# Shaping a nanobody against an Spx/MgsR family regulator

The target is an Spx/MgsR family RNA polymerase-binding regulatory protein from Aliikangiella.

Target sequence: MSNALQVYGIRNCDTVKKALKWLNENQLDTEFHDFKKESLPEAVVAEWFSQIDQKKLINRRGLTWRKLDDSQKALTEPSDLIPLIIENPTLVKRPVVFHQGVWSVGYDESDWQSRFL

Starting nanobody: QVQLQESGGGLVQAGGSLRLSCAASEHTSSIQIMGWFRQAPGKEREFVAAISKFGAITYYADSVKGRFTISRDNAKRTQYLQMSSLKPEDTAVYYCAAAESYKGPKDPEGYQYWGQGTQVTVSS

Numbering runs sequentially along each chain rather than following an antibody scheme. All structures and binding effects here come from computation, not experiment.

The site centers on a target helix bearing E42, A43, V44, A46, E47, S50 and Q51, beside strand residues Q6, Y8, F98 and W103. The nanobody meets it with Q32 of CDR1, positions 52 to 57 of CDR2, and Y102 of CDR3. Every swap is in the nanobody, and each candidate is compared with the parent sequence, the best design up to that point.

## 1. Y102S

In CDR3, Y102 rests against target E42, A43 and A46. With serine in its place, predicted binding drops sharply. The model finds no reliable pose, probably because serine is too short to cover this face of the helix.

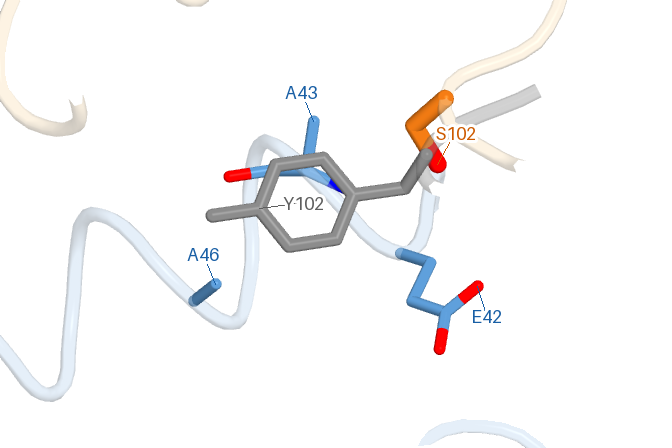
Y102S beside target E42, A43 and A46, with the old side chain gray, the new one orange and target residues blue. Each close-up shows one of several predicted models, with close polar atoms joined by dashes; the text follows the consensus of the predictions, so the two can differ.

## 2. Y102V

The same tyrosine, lying over target E42, A43 and A46, becomes valine. The predicted effect on binding is strongly negative, and placement is again uncertain. Hydrophobicity alone seems insufficient without the ring's reach.

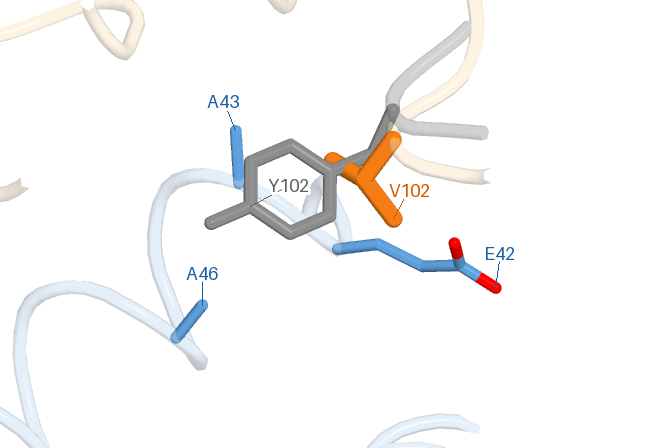
Y102V with target E42, A43 and A46.

## 3. K53R + G55R + I57P

In CDR2, the backbones of K53 and G55 hydrogen-bond to target E47, while I57 touches A46, E47 and S50. This candidate's affinity is estimated to be far below the parent's, and no dependable complex emerges. Losing a flexible glycine or adding a rigid proline could distort the loop, but the swaps cannot be judged separately.

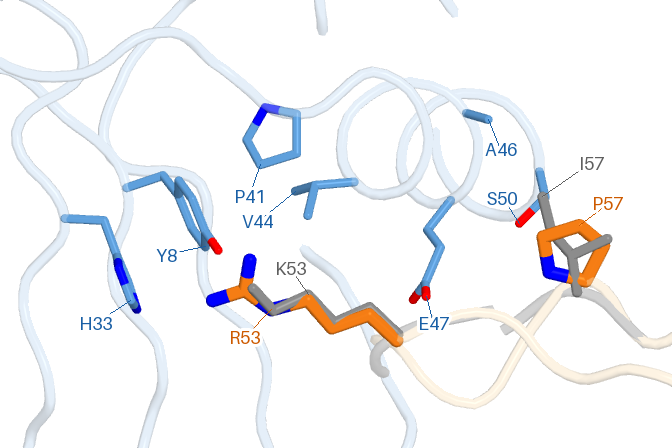
I57P and K53R overlaid on the parent's pose, near target V44, A46, E47 and S50.

## 4. I57L

Leucine replaces the isoleucine that lies against target A46, E47 and S50. Binding rises, according to the model, and I57L joins the parent sequence. Leucine touches the same residues, so the contacts do not explain the gain; branching farther from the backbone may simply fit better.

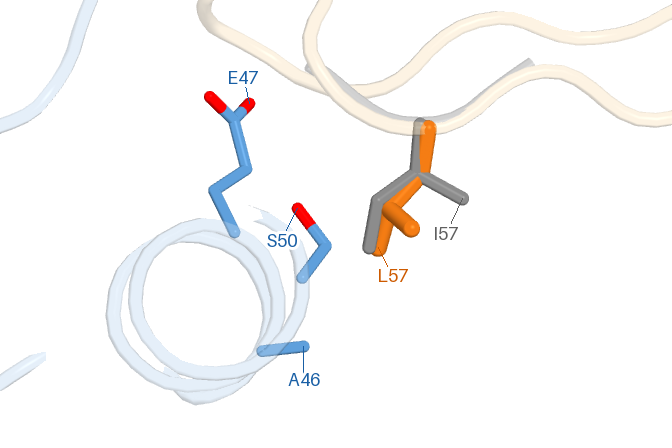
I57L with target A46, E47 and S50.

## 5. F54M

F54 of CDR2 nestles among target Q6, Y8, V44, E47, F98 and W103, and its backbone hydrogen-bonds to E47. The computed effect of methionine here is strongly negative. The nanobody has no convincing pose, suggesting that a flexible chain cannot replace a flat ring in this aromatic-lined pocket.

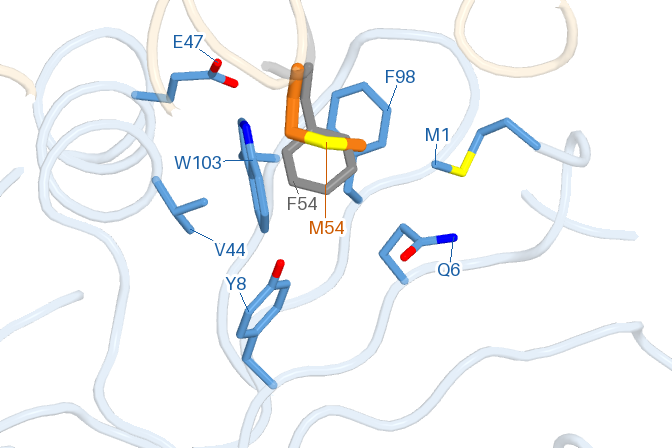
F54M among target Q6, Y8, V44, E47, F98 and W103.

## 6. A56V

A56 of CDR2 touches target E47 and forms a backbone hydrogen bond with it. The valine variant's affinity is estimated to be higher than the parent's, and A56V is carried forward. The hydrogen bond is no longer seen, but valine keeps touching E47 and reaches Q51 and F98. The added packing probably outweighs the loss.

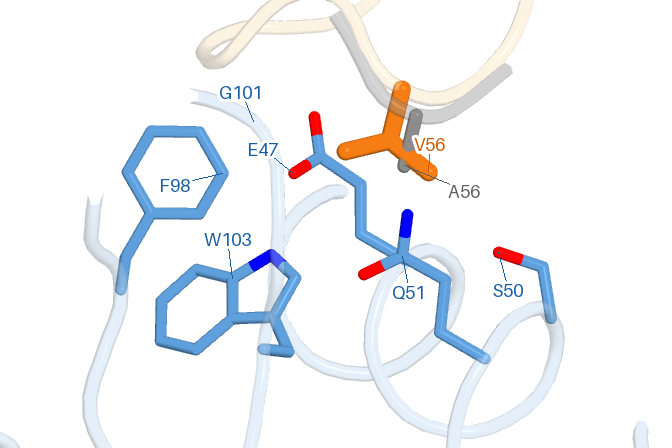
A56V near target E47, Q51 and F98.

## 7. L57R

L57, now resting on target A46 and E47, becomes arginine. Modelled binding falls steeply, and the pose becomes unreliable. Although an acidic residue is nearby, this spot appears to need compact nonpolar packing more than a long, positively charged side chain.

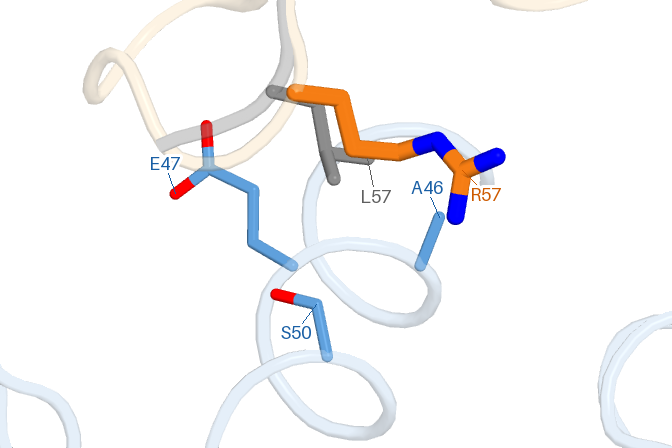
L57R overlaid on the parent's pose, beside target A46, E47 and S50.

## 8. Y102F

This swap removes the hydroxyl from the ring covering target E42, A43 and A46. Its predicted effect on binding is strongly negative. F102 still touches E42 and A43 but loses A46, which suggests that covering the whole patch matters.

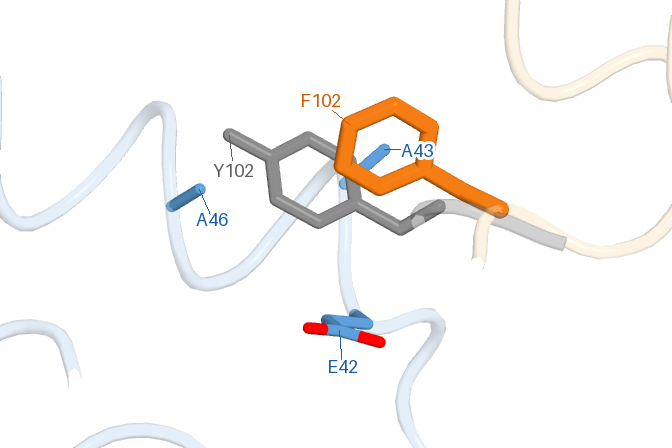
Y102F with target E42, A43 and A46.

## 9. L57F

Phenylalanine replaces the leucine lying on target A46 and E47. The variant's affinity is estimated to be much lower than the parent's. No trustworthy pose is found, perhaps because the ring is too bulky for the space against the helix.

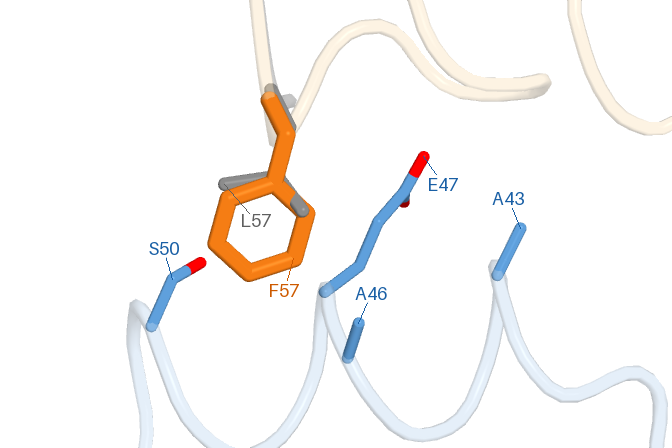
L57F overlaid on the parent's pose, near target A43, A46, E47 and S50.

## 10. K53A + L57I + Y102L

In the parent, K53 only grazes target M1, P41, V44 and E47; L57 rests on A46 and E47; and Y102 covers E42, A43 and A46. With all three swapped, predicted binding drops sharply.

A53 brushes V44 and E47, I57 adds S50, and L102 loses A46. Elsewhere, nanobody Q32 gains packing against E42, and the V56 backbone hydrogen-bonds to E47. These gains evidently do not compensate. Undoing I57L and uncovering A46 at position 102 are both plausible costs, though neither is isolated here.

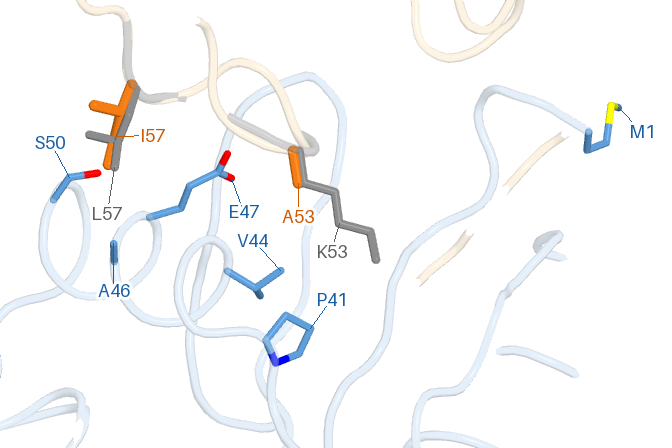
L57I and K53A near target V44, A46, E47 and S50.

## 11. F54V

Valine replaces the ring enclosed by target Q6, Y8, V44, E47, F98 and W103. The modelled effect on binding is strongly negative, with no settled placement. Valine probably leaves much of the pocket empty.

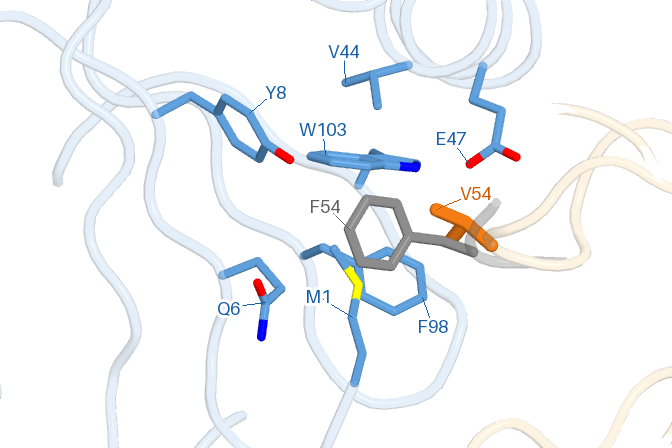
F54V among target Q6, Y8, V44, E47, F98 and W103.

## 12. S52Y + F54M + G55L

CDR2 residue S52 touches and hydrogen-bonds to target E47. The F54 and G55 backbones also bond to E47, while the F54 ring occupies the pocket. This candidate's affinity is estimated to be far below the parent's, and its pose is uncertain. F54M was already damaging alone, so any additional crowding around E47 remains conjecture.

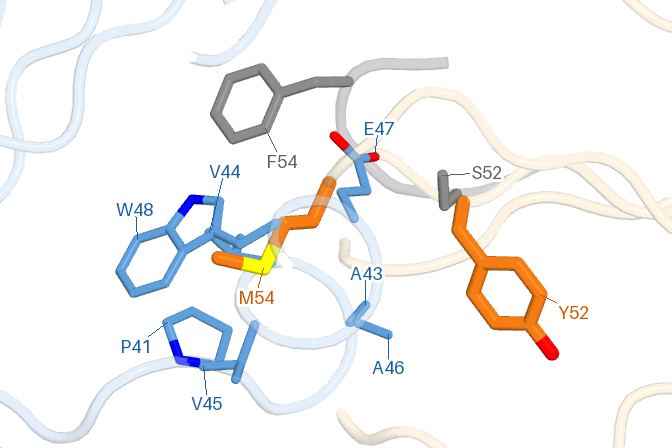
F54M and S52Y overlaid on the parent's pose, near target A43, V44, A46 and E47.

## 13. F54Y + Y102F + K103L

F54 sits in the pocket by target F98 and W103, and Y102 covers E42, A43 and A46. K103 of CDR3 makes only glancing contact with E42. After these swaps, computed binding falls steeply, and the model cannot place the nanobody reliably. Burying a hydroxyl at position 54 could be costly, but Y102F alone already causes a large predicted loss.

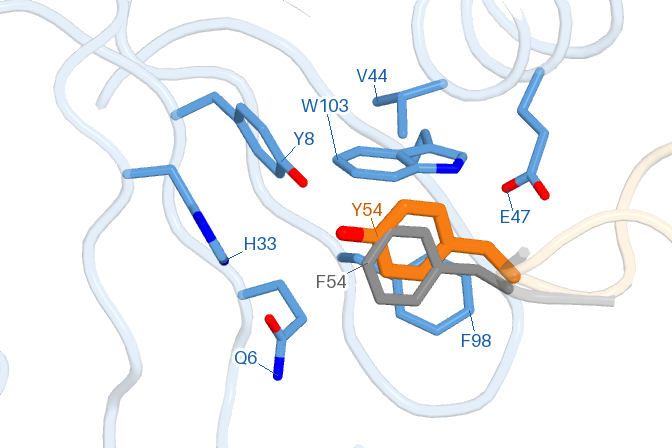
F54Y overlaid on the parent's pose, among target Q6, Y8, V44, F98 and W103.

## 14. F54N

Asparagine replaces the phenylalanine that contacts target Q6, Y8, V44, E47, F98 and W103. The predicted effect is strongly negative, and no credible pose results. A small polar amide likely offers neither the volume nor the nonpolar surface this pocket needs.

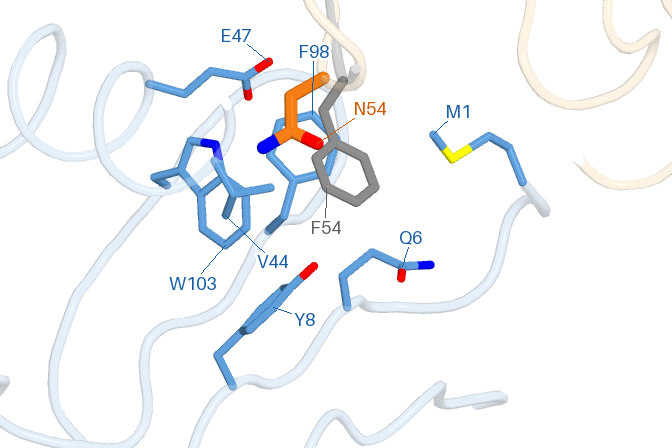
F54N overlaid on the parent's pose, among target Q6, Y8, V44, F98 and W103.

## 15. S52G + V56L + L57F

S52 hydrogen-bonds to target E47, V56 touches E47, Q51 and F98, and L57 lies on A46 and E47. The variant's affinity is estimated to be much lower than the parent's, with no dependable binding geometry. Glycine removes the serine hydroxyl and leucine adds bulk, but L57F, damaging by itself, could account for the result.

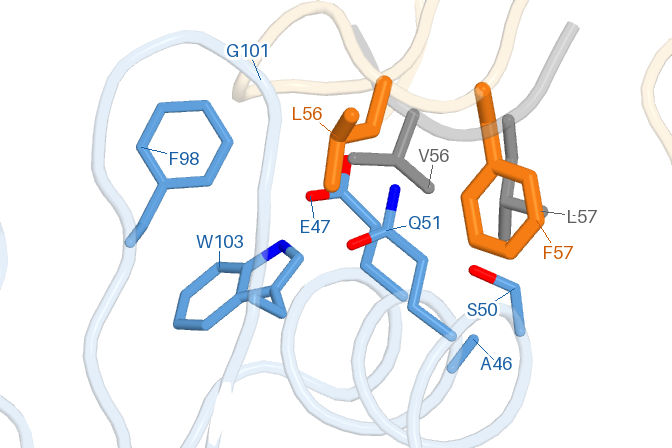
V56L and L57F near target A46, E47, S50, Q51 and F98.

## 16. I33L + K53Q + Y102F

I33 of CDR1 just brushes target A43, K53 skims M1, P41, V44 and E47, and Y102 covers E42, A43 and A46. Binding rises, according to the model, and all three swaps are kept.

L33 has no persistent target contact, Q53 lightly touches the lysine's former neighbors plus A43, and nanobody F54 stops packing against E47. F102 reaches E42, A43 and also A46, which it missed when introduced alone. The accompanying swaps may shift the loops enough to seat the ring, so the hydroxyl appears dispensable in this context. No single swap can take the credit.

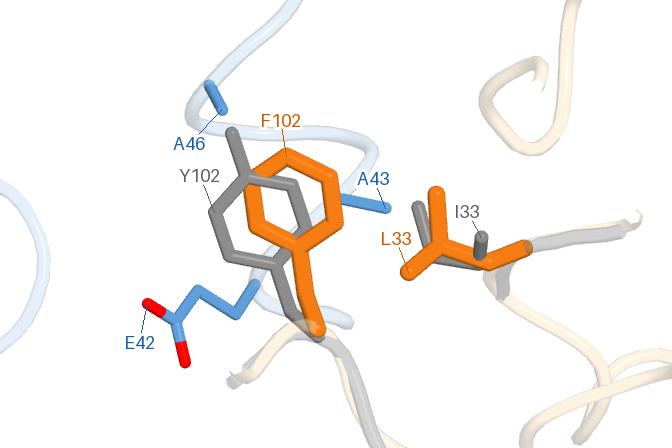
Y102F and I33L, with target E42, A43 and A46.

## What the target wants

The best design carries I33L + K53Q + A56V + I57L + Y102F. It is predicted to bind far better than the starting nanobody, with a confidently modelled interface.

Final sequence: QVQLQESGGGLVQAGGSLRLSCAASEHTSSIQLMGWFRQAPGKEREFVAAISQFGVLTYYADSVKGRFTISRDNAKRTQYLQMSSLKPEDTAVYYCAAAESFKGPKDPEGYQYWGQGTQVTVSS

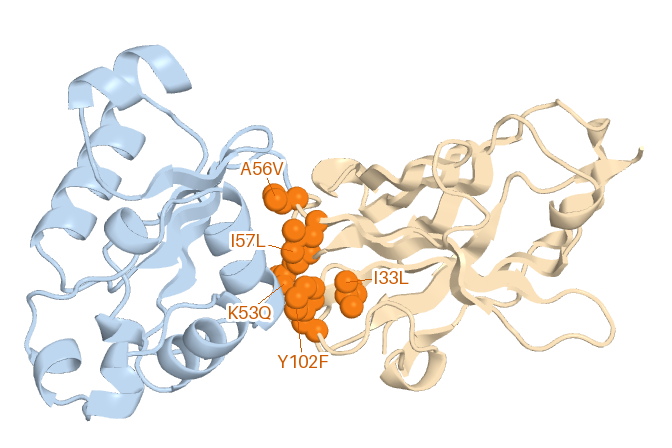
The final complex, with the target pale blue, the nanobody pale orange and changed side chains as orange spheres.

The predictions favor phenylalanine at nanobody position 54, filling the pocket formed by target Q6, V44, F98 and W103. They also favor an aromatic ring at 102 that spans E42, A43 and A46, with phenylalanine succeeding only alongside I33L + K53Q. Moderately sized aliphatic residues suit the neighboring helix surface: valine at 56 against E47 and Q51, and leucine at 57 against A46 and E47.

Polar contacts complete the interface. Target E47 takes hydrogen bonds from nanobody S52 and the F54 and G55 backbones, while nanobody Q32 packs against P41 and A43 and bonds to the E42 and A43 backbones. Preserving these is reasonable, though Q32 is never varied and S52 and G55 change only in combinations. Framework N74 also touches target M1.

The predictions disfavor nonaromatic replacements at 54 or 102, and arginine or phenylalanine at 57. They also warn against judging a swap apart from its surroundings, since one that lowers predicted binding alone can belong to an improved combination.